Engineer: The target is a DinB-like domain-containing protein from Chitinophagaceae: MQNQHETIYELLNGFSEEQLRQRIHNDKWSPFEQVAHLVSYQPVFLQRMQIIQQENDPLFGRYIADNDPAFIADCKRPLSELLDGLRSQRTDITNYLFGLTDASVRKTGRHPKYGLLTIAEWTEFFLLHEAHHLFSIFMLTRSTAPG

The starting nanobody, numbered sequentially along its chain, is: DVQLVESGGGLVQAGGSLRLSCAASGFTFSNYYMYWGRQAPGKGREWVSGIDGNRGYTAYASSVKGRFTISRDNAKNTLYLQMNNLKPEDTALYYCVKARYVTENLKPDWGEFSYWGQGTQVTVSS

The two are predicted to dock like this:
């Protein structure tokens, strides 16, 4: 949890922001948009965890980044601001999760696709989701991207 | 139980203004995006505007953008719609709407999973 997001700095090393903003495939996100999505999703994840603590088995809708105005706004921000935000948001998430009791981490919320998940399972899903996007950035910058 | 009570409608001349309010209860208001919908005579329900929980993001139907402003006061559990430069085509029953799900979409699917208030009538005369 605490350090997985730090891989992004190495993945982006050697690329200008302008290069990262180019969509390699017209119908798919650029590396920059992948970063923006990771940034816009962190507050969504944190809020979902907070709602699970406050309510009994809350029901969550499907998250669609292209419909999230925060994602659209983040796509317009400088890369340096996104990367600073990624770190600060992760600190907030880590502090929140470390503050939970064992009973609290067992509380559940209903994911629209995967059903009832505990906070621990939501956190595992969050990390897998992030790893998927980090892998996408790797593929876009290393195996298919023109220099 | 989820309760949504709209007020502030009325008869107004074209070019006028109204401010609608929606008192919400039965749920943690700040956790949920909130919406205004409307239904004109003889037409289906239409999304008008949405607002997120606490970050200040809003969205509007193209027909009202620039004229209507959605806002909320989480301390008072109240949703607002400021309607300026009203037109006869704005005549409708206006509804406060909550999605059944916690959603991050400013324009949700209206299906069977949304809660609607009783509505407040807005009538815009020539």
């Amino acid at each position: 949890m605490q350090n997985q997001h730090e891989t992004i700095y190495e993945l982006l090393n050697g690329f200008s922001e302008e290069q990262l903003r180019q969509r390699i495939h017209n119908d798919k996100w650029s590396p920059f948009e992948q970063v923006a999505h990771l940034v816009s999703y962190q507050p969504v994840f944190l809020q979902r965890m907070q709602i699970i603590q406050q309510e009994n088995d809350p029901l969550f809708g499907r998250y669609i980044a292209d419909n999230d105005p925060a994602f659209i706004a983040d796509c317009k921000r400088p890369l340096s601001e996104l990367l600073d935000g990624l770190r600060s948001q992760r600190t907030d998430i880590t502090n929140y999760l470390f503050g939970l009791t064992d009973a609290s981490v067992r509380k559940t919320g209903r994911h629209p696709k995967y059903g009832l998940l505990t906070i621990a399972e939501w956190t595992e899903f969050f990390l897998l989701h992030e790893a998927h996007h980090l892998f996408s950035i790797f593929m876009l910058t290393r195996s298919t991207a023109p220099g | 139980d989820v309760q949504l009570v709209e007020s502030g409608g009325g008869l107004v001349q074209a070019g006028g203004s109204l401010r609608l309010s929606c008192a919400a209860s039965g749920f943690t208001f700040s956790n949920y995006y909130m919406y205004w919908g409307r239904q004109a005579p003889g037409k289906g329900r239409e999304w008008v505007s949405g607002i997120d929980g606490n970050r200040g993001y809003t969205a509007y139907a193209s027909s009202v953008k620039g004229r209507f402003t959605i806002s909320r006061d989480n301390a008072k559990n109240t949703l607002y719609l400021q309607m300026n430069n009203l037109k006869p085509e704005d005549t409708a029953l206006y509804y406060c709407v909550k999605a059944r799900y916690v959603t991050e979409n400013l324009k949700p699917d209206w299906g069977e999973f949304s809660y609607w208030g009783q509505g407040t009538q807005v009538t815009v005369s020539s």

Analyst: Every structure and outcome here comes from computational prediction, and none is confirmed by experiment.

Engineer: The first design mutates the nanobody with Tyr57→Leu in CDR2, plus Glu104→Ala and Asn105→Met in CDR3. What happens?

Analyst: Originally, Tyr57 rests on target Pro69 and Ala70, Glu104 meets target Val44 and Tyr63 while salt-bridging Arg48, and Asn105 grazes target Asn67. The design is expected to be a much weaker binder. Leu57 keeps only Pro69 and Ala104 only Tyr63, while Met105 gains nothing. The smaller side chains probably cover too little surface.

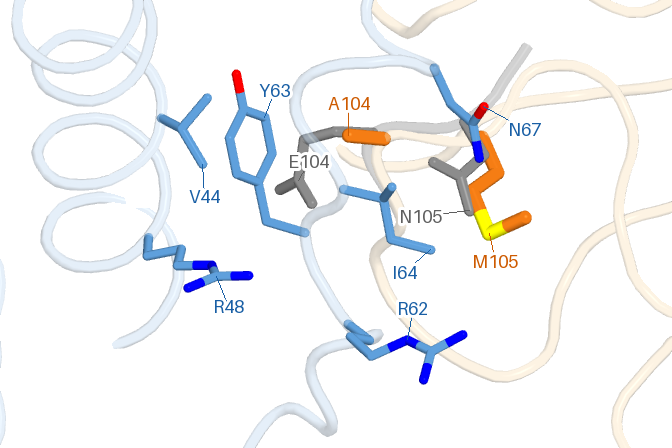
Glu104→Ala and Asn105→Met, with old side chains gray, new ones orange and target residues, including Val44, Arg48, Tyr63 and Asn67, blue. Throughout, dashed lines are the polar contacts of just the one model drawn; some don't hold up in repeat predictions, and the text doesn't count them.

Engineer: What about Tyr101→Leu and Leu106→Phe, both in CDR3?

Analyst: Tyr101 lies across target Leu59, Phe60 and Gly61, and Leu106 against target Pro69. A far weaker binder is expected. Phe106 still reaches Pro69, but Leu101 misses Phe60, and binder Arg55 loses its salt bridge to target Asp68. A flat ring may span this target loop better than branched leucine.

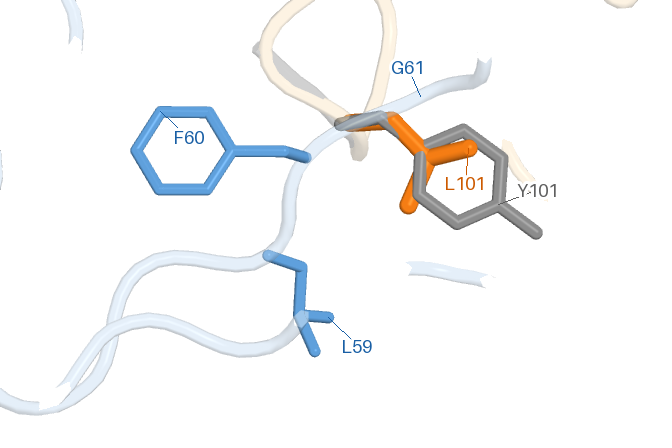
Tyr101→Leu beside target Leu59, Phe60 and Gly61.

Engineer: And Asn31→Tyr in CDR1, Arg55→Lys in CDR2 and Glu104→Met?

Analyst: Asn31 touches target Ile51 and hydrogen-bonds to Gln54 and Glu55; Arg55 and Glu104 pair with target Asp68 and Arg48, respectively. This is expected to be a much weaker binder. Tyr31 contacts target Ile51 and Gln54, Lys55 skims Pro43, and Met104 meets Val44, Gln47 and Tyr63. That packing apparently cannot replace the lost hydrogen bonds and salt bridges.

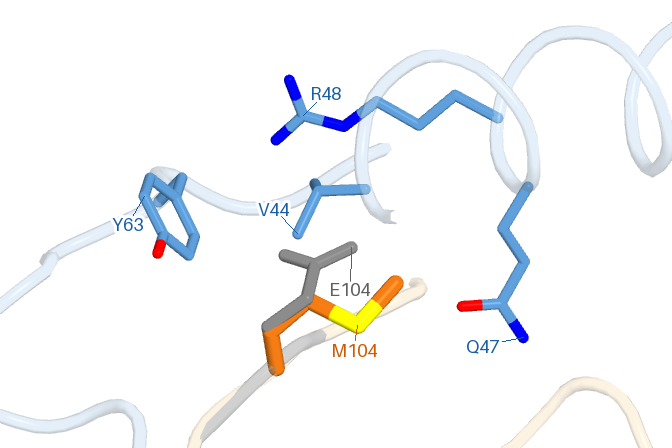
Glu104→Met among target Val44, Gln47, Arg48 and Tyr63.

Engineer: How does Ser30→His in CDR1 fare with Tyr101→Leu and Glu104→Pro?

Analyst: Ser30 brushes target Gln47, Tyr101 covers the target's Phe60 loop, and Glu104 reaches target Val44, Arg48 and Tyr63. The expectation is a far weaker binder. His30 only grazes target Gln54, Leu101 loses Phe60, and Pro104 retains just Tyr63. Sparser CDR3 packing is a plausible cause.

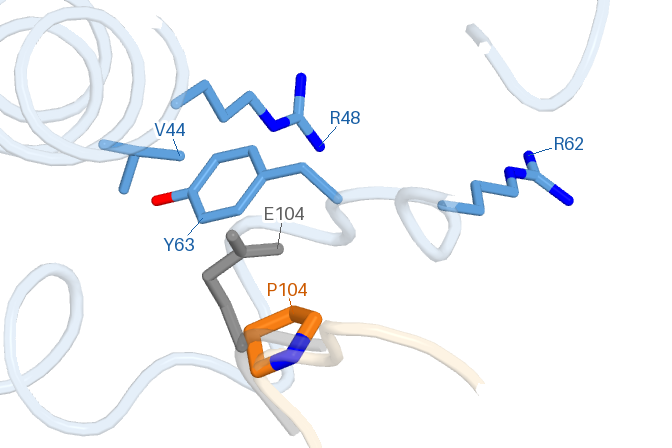
Glu104→Pro near target Val44, Arg48, Arg62 and Tyr63.

Engineer: Suppose CDR3 takes Arg100→Gln, Glu104→Pro and Leu106→Pro.

Analyst: Arg100 scarcely reaches target Leu59, Glu104 engages target Val44, Arg48 and Tyr63, and Leu106 touches target Pro69. This design is expected to be a stronger binder and becomes the parent sequence. Gln100 settles against Leu59, Pro104 keeps both Val44 and Tyr63 this time, and Pro106 holds Pro69. The Arg48 salt bridge thus looks dispensable. Prolines restrict the backbone and may steady the loop, though no single mutation can take the credit.

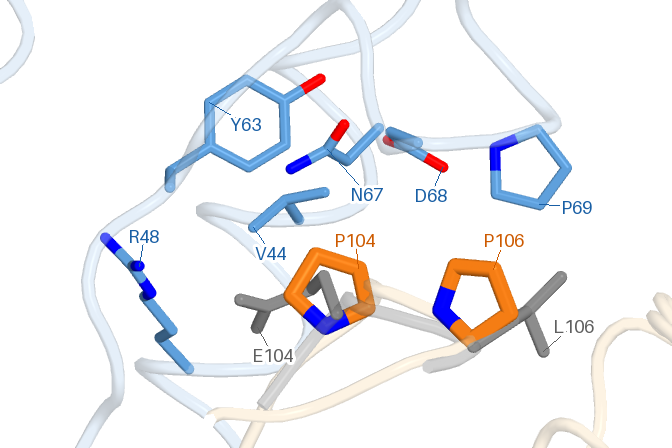
Glu104→Pro and Leu106→Pro with target Val44, Arg48, Tyr63 and Pro69.

Engineer: On that parent sequence, what do Asn31→Tyr and Pro104→Val do?

Analyst: Asn31 hydrogen-bonds to target Gln54 and Glu55, while Pro104 sits on target Val44 and Tyr63. An about equally strong binder is expected, so neither mutation is kept. Tyr31 lies against target Gln50, Ile51 and Gln54, and Val104 against Tyr63 and Asp68. Binder Thr28 gains a hydrogen bond to Glu55, perhaps offsetting those lost.

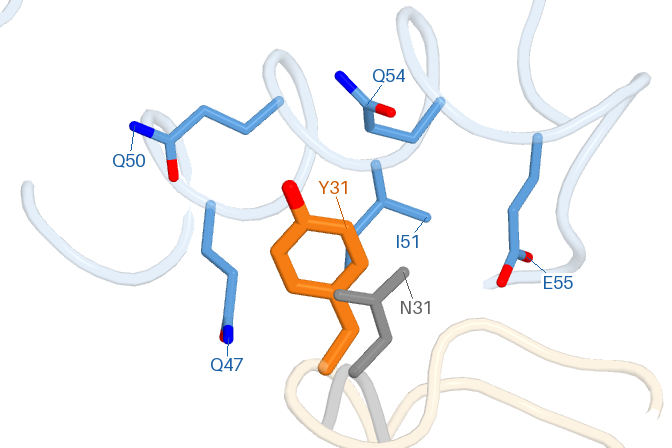
Asn31→Tyr alongside target Gln50, Ile51, Gln54 and Glu55.

Engineer: What if Asn31→His accompanies Arg55→Lys?

Analyst: Asn31 bonds to target Gln54 and Glu55, and Arg55 pairs with target Asp68. The result is expected to be a weaker binder. His31 preserves both hydrogen bonds, whereas Lys55 leaves Asp68 and merely brushes target Pro43. The lost salt bridge is the likelier cause: lysine keeps the charge but lacks arginine's reach and forked tip.

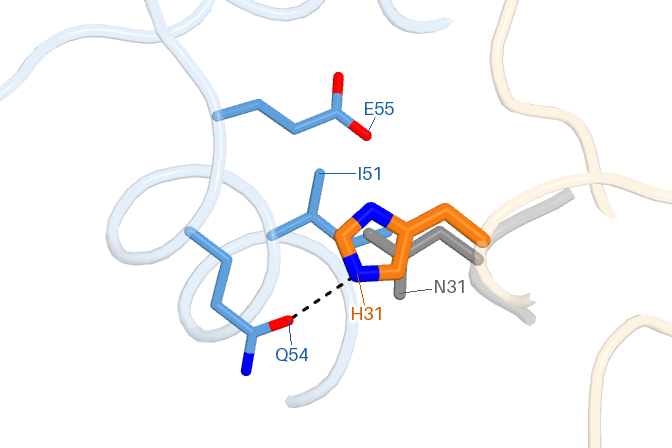
Asn31→His facing target Ile51, Gln54 and Glu55.

Engineer: How about Tyr32→Ser in CDR1, Arg55→His, and Val102→Ile in CDR3?

Analyst: Tyr32 hydrogen-bonds to target Glu55, and Arg55 bridges to target Asp68. Val102 nestles against target Ile51 and Phe60, its backbone hydrogen-bonded to those of Leu59 and Gly61. Here a much weaker binder is expected. The nanobody cannot be placed reliably, so there are no new contacts to explain why.

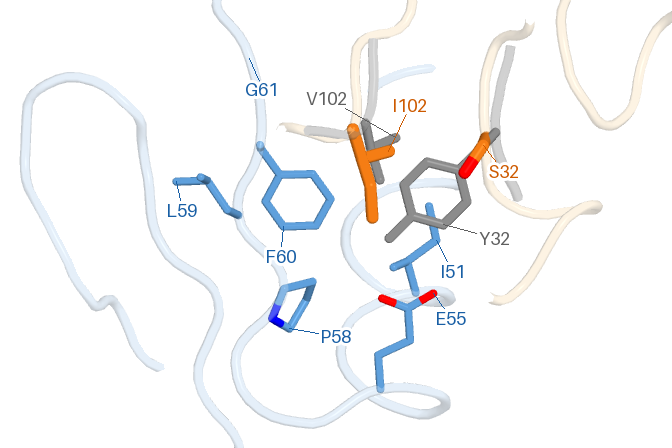
Val102→Ile and Tyr32→Ser with target Ile51, Glu55, Leu59, Phe60 and Gly61.

Engineer: What comes of Tyr101→His, Val102→Asp and Pro106→Leu?

Analyst: Tyr101 and Val102 hold the target's Leu59 to Gly61 stretch, and Pro106 touches target Pro69. The design is expected to be a far weaker binder. His101 and Leu106 keep their partners. Asp102 touches target Phe60 and salt-bridges Arg48, but loses Ile51 and the backbone hydrogen bonds, while binder Asn31 trades its bond to target Glu55 for a backbone bond to Gln47. A charge in this hydrophobic spot probably disrupts the backbone pairing.

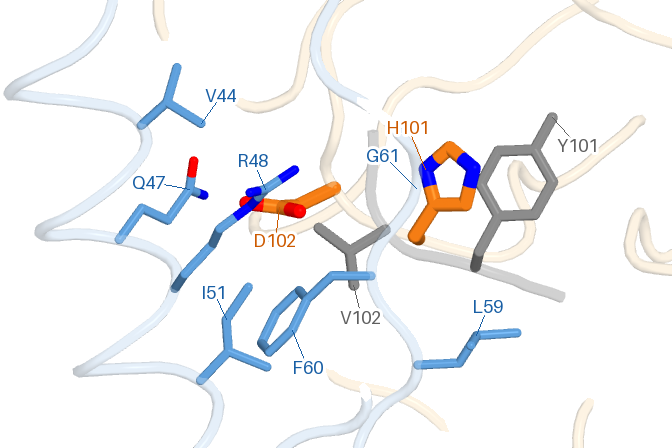
Val102→Asp and Tyr101→His amid target Arg48, Ile51, Leu59, Phe60 and Gly61.

Engineer: And Tyr32→Arg with Tyr57→Asp?

Analyst: Tyr32 leans on and hydrogen-bonds to target Glu55, while Tyr57 covers target Pro69 and Ala70. These mutations are expected to give a much weaker binder. No dependable arrangement of the complex emerges, so blaming lost aromatic packing is only a guess.

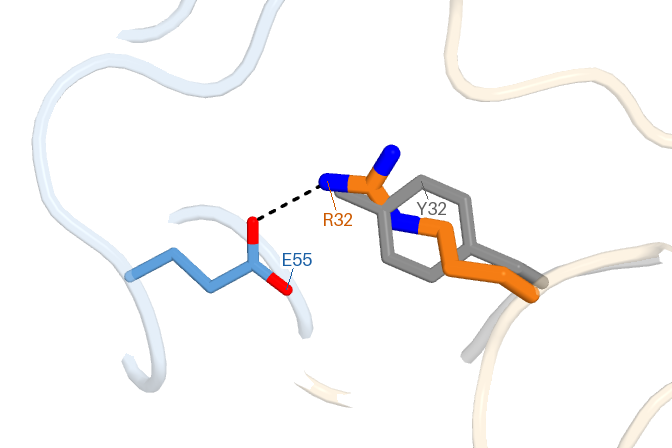
Tyr32→Arg with target Glu55.

Engineer: Consider Arg55→Asn, Tyr57→Ile and Tyr101→Lys.

Analyst: On the target, Arg55 engages Asp68, Tyr57 meets Pro69 and Ala70, and Tyr101 spans Leu59 to Gly61. A far weaker binder is expected. Its placement is too uncertain to read contacts, though removing a salt bridge and two rings could loosen both CDR2 and CDR3.

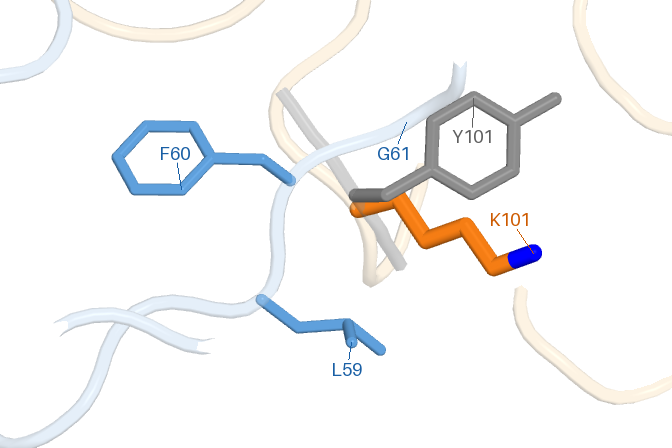
Tyr101→Lys with target Leu59, Phe60 and Gly61.

Engineer: What follows from Thr28→Phe in CDR1 and Pro104→Asp?

Analyst: Thr28 only skims target Glu55, and Pro104 rests on target Val44 and Tyr63. A stronger binder is expected, and both mutations join the parent sequence. Phe28 lies against target Gln54 and Glu55. Asp104 keeps proline's partners and adds target Asp68, bringing two negative charges close. The added packing may outweigh that repulsion, but the two mutations' effects cannot be separated.

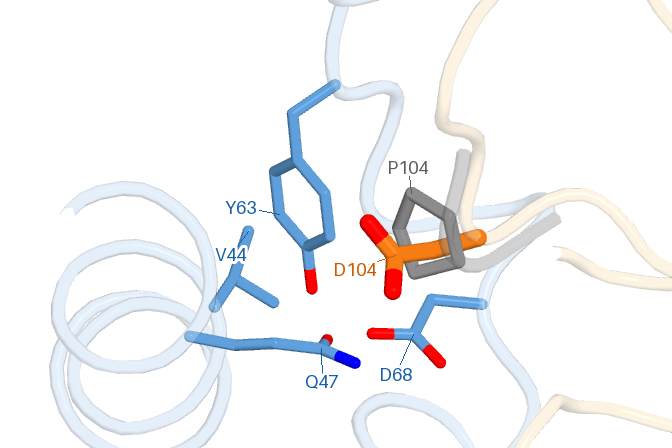
Pro104→Asp among target Val44, Gln47, Tyr63 and Asp68.

Engineer: From there, how do Phe28→Tyr, Arg55→Tyr and Pro106→Ile fare?

Analyst: Phe28 touches target Gln54 and Glu55, Arg55 pairs with target Asp68, and Pro106 meets target Pro69. This is expected to be a much weaker binder. Tyr28 and Ile106 retain those contacts, but Tyr55 finds no lasting partner. Losing the salt bridge probably matters, even with binder Asp104 no longer close to Asp68's charge.

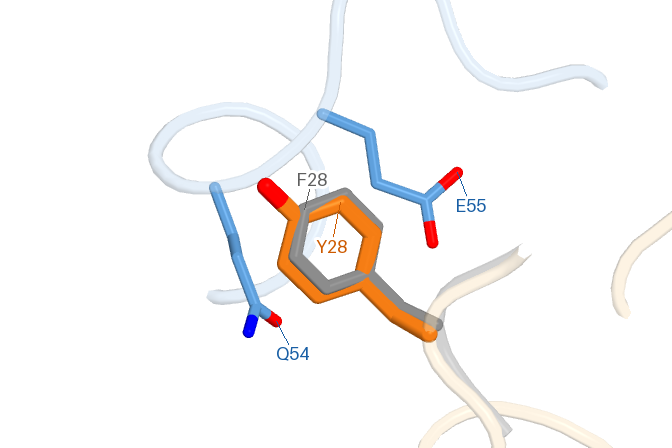
Phe28→Tyr beside target Gln54 and Glu55.

Engineer: What about Tyr33→Val in CDR1, with Tyr101→Trp and Asn105→Ser?

Analyst: Tyr33 grazes target Pro69, Tyr101 covers target Leu59 to Gly61, and Asn105 now rests on target Asn67. The expectation is a weaker binder. Val33 makes no stable contact and Trp101 misses target Phe60. Those losses seem to outweigh Ser105's new hydrogen bond to the Asn67 backbone and a salt bridge from binder Asp104 to target Arg48.

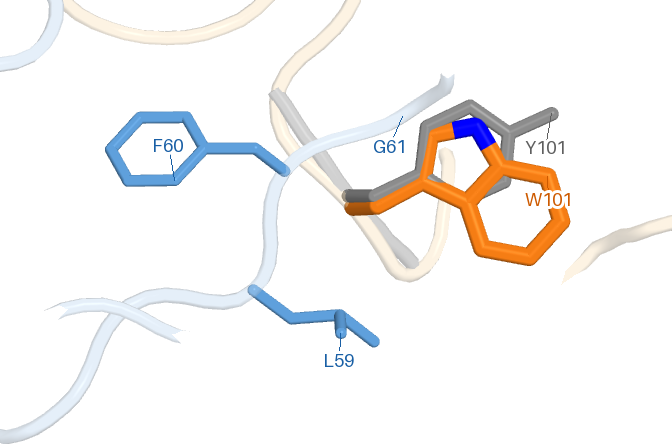
Tyr101→Trp near target Leu59, Phe60 and Gly61.

Engineer: Suppose the design carries Phe28→Thr, Pro106→Leu and, in CDR3, Gly111→Asp.

Analyst: Phe28 contacts target Gln54 and Glu55, Pro106 contacts target Pro69, and Gly111 has no consistent partner. It is expected to be a far weaker binder. Thr28 just brushes Glu55, Leu106 keeps Pro69, and Asp111 stays unengaged. Binder Asp104 gains the salt bridge to target Arg48, but lost ring packing and a looser loop may cost more.

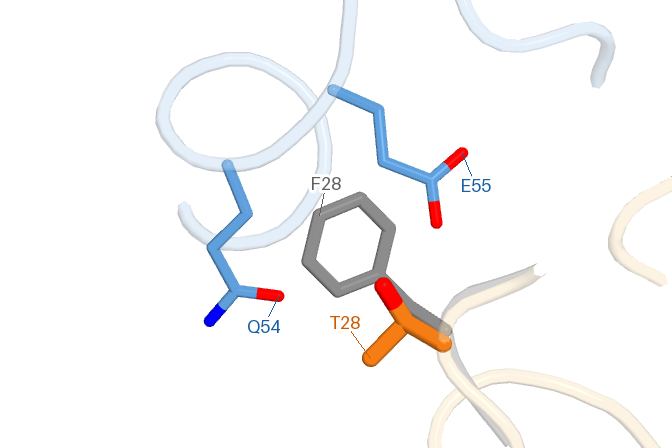
Phe28→Thr alongside target Gln54 and Glu55.

Engineer: And Tyr57→Val, Asn105→Thr and Pro106→Val?

Analyst: Tyr57 lies on target Pro69 and Ala70, Asn105 on target Asn67, and Pro106 on Pro69 too. A much weaker binder is expected. Val57 keeps only Pro69, Thr105 hardly reaches Asn67, and Val106 loses steady contact, suggesting that the hold on this whole target loop slackens.

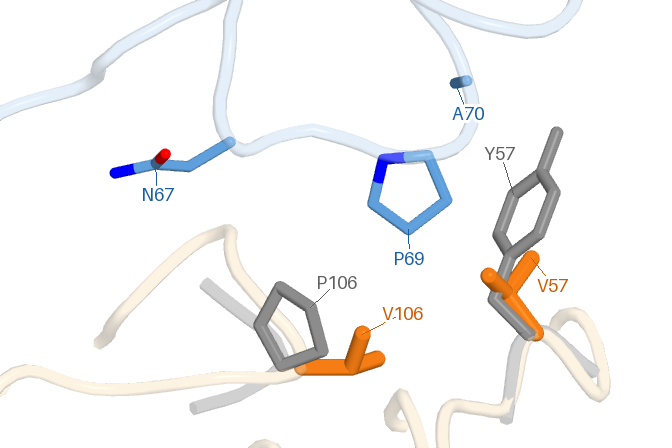
Tyr57→Val and Pro106→Val near target Asn67, Pro69 and Ala70.

Engineer: What happens with Phe28→Thr and Tyr57→Arg?

Analyst: Phe28 covers target Gln54 and Glu55, and Tyr57 covers target Pro69 and Ala70. Together the mutations are expected to yield a far weaker binder. Thr28 merely grazes Glu55, while Arg57 keeps Ala70 and salt-bridges target Asp68 but leaves Pro69. An extra charge pair apparently cannot replace two rings.

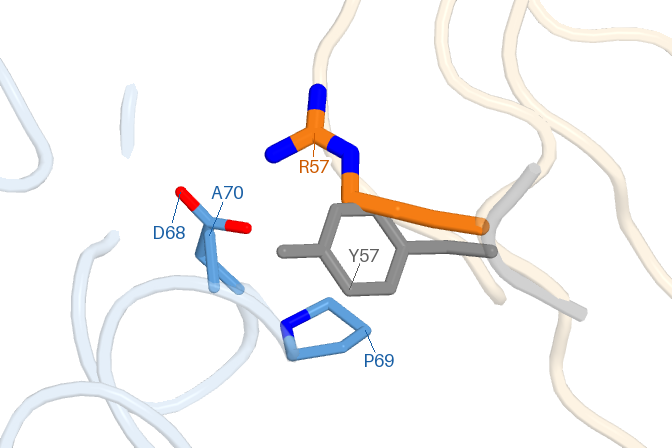
Tyr57→Arg facing target Asp68, Pro69 and Ala70.

Engineer: How about Phe28→Tyr, Tyr57→Leu and Val102→Leu?

Analyst: On the target, Phe28 meets Gln54 and Glu55, Tyr57 meets Pro69 and Ala70, and Val102 meets Ile51 and Phe60. This design is expected to be a much weaker binder. Tyr28 and Leu102 preserve their contacts, backbone bonds included, but Leu57 only skims its loop, and binder Tyr101 loses Phe60. Thin packing at 57 may contribute, and the larger Leu102 may nudge its neighbour.

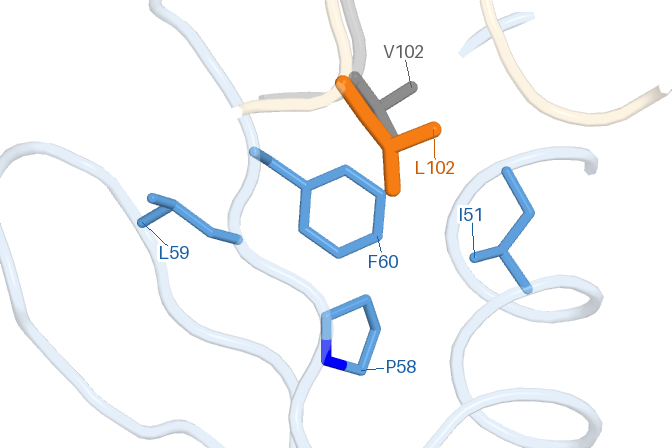
Val102→Leu amid target Ile51, Pro58, Leu59 and Phe60.

Engineer: Which design comes out best overall?

Analyst: The one carrying Thr28→Phe, Arg100→Gln, Glu104→Asp and Leu106→Pro. It is expected to be a stronger binder than the starting nanobody, with moderate confidence in its predicted interface. Its sequence is: DVQLVESGGGLVQAGGSLRLSCAASGFFFSNYYMYWGRQAPGKGREWVSGIDGNRGYTAYASSVKGRFTISRDNAKNTLYLQMNNLKPEDTALYYCVKAQYVTDNPKPDWGEFSYWGQGTQVTVSS

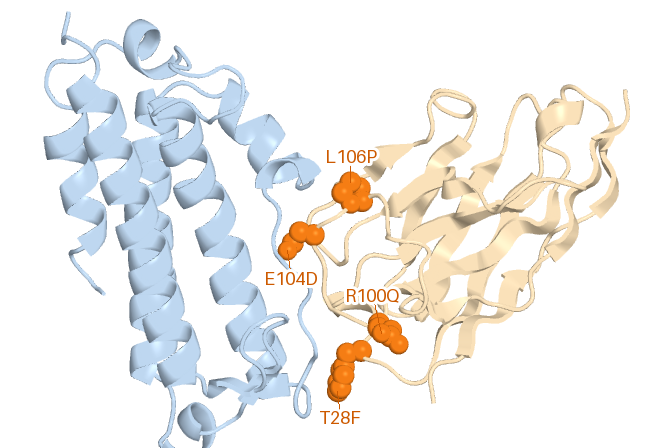
The whole final complex, with the target pale blue, the binder pale orange and side chains that differ from the start as orange spheres.

Engineer: What does this target want from a binder?

Analyst: The predictions favor Tyr101 across target Leu59, Phe60 and Gly61, beside a compact, hydrophobic Val102 that pairs with that loop's backbone. In CDR2, they favor Arg55 for target Asp68 and the Tyr57 ring for target Pro69 and Ala70. In CDR1, they favor Phe28's ring and hydrogen bonding from Asn31 and Tyr32 around target Gln54 and Glu55, although position 31 shows some latitude. Binder Gln100 and Pro106 provide packing, and position 104 accepts proline, valine or aspartate in suitable combinations.

They disfavor replacing binder Arg55, even with lysine, swapping the tyrosines at 57 or 101, putting aspartate at 102, or sacrificing packing for new salt bridges. Because every design combines mutations, these preferences for individual positions remain inferences.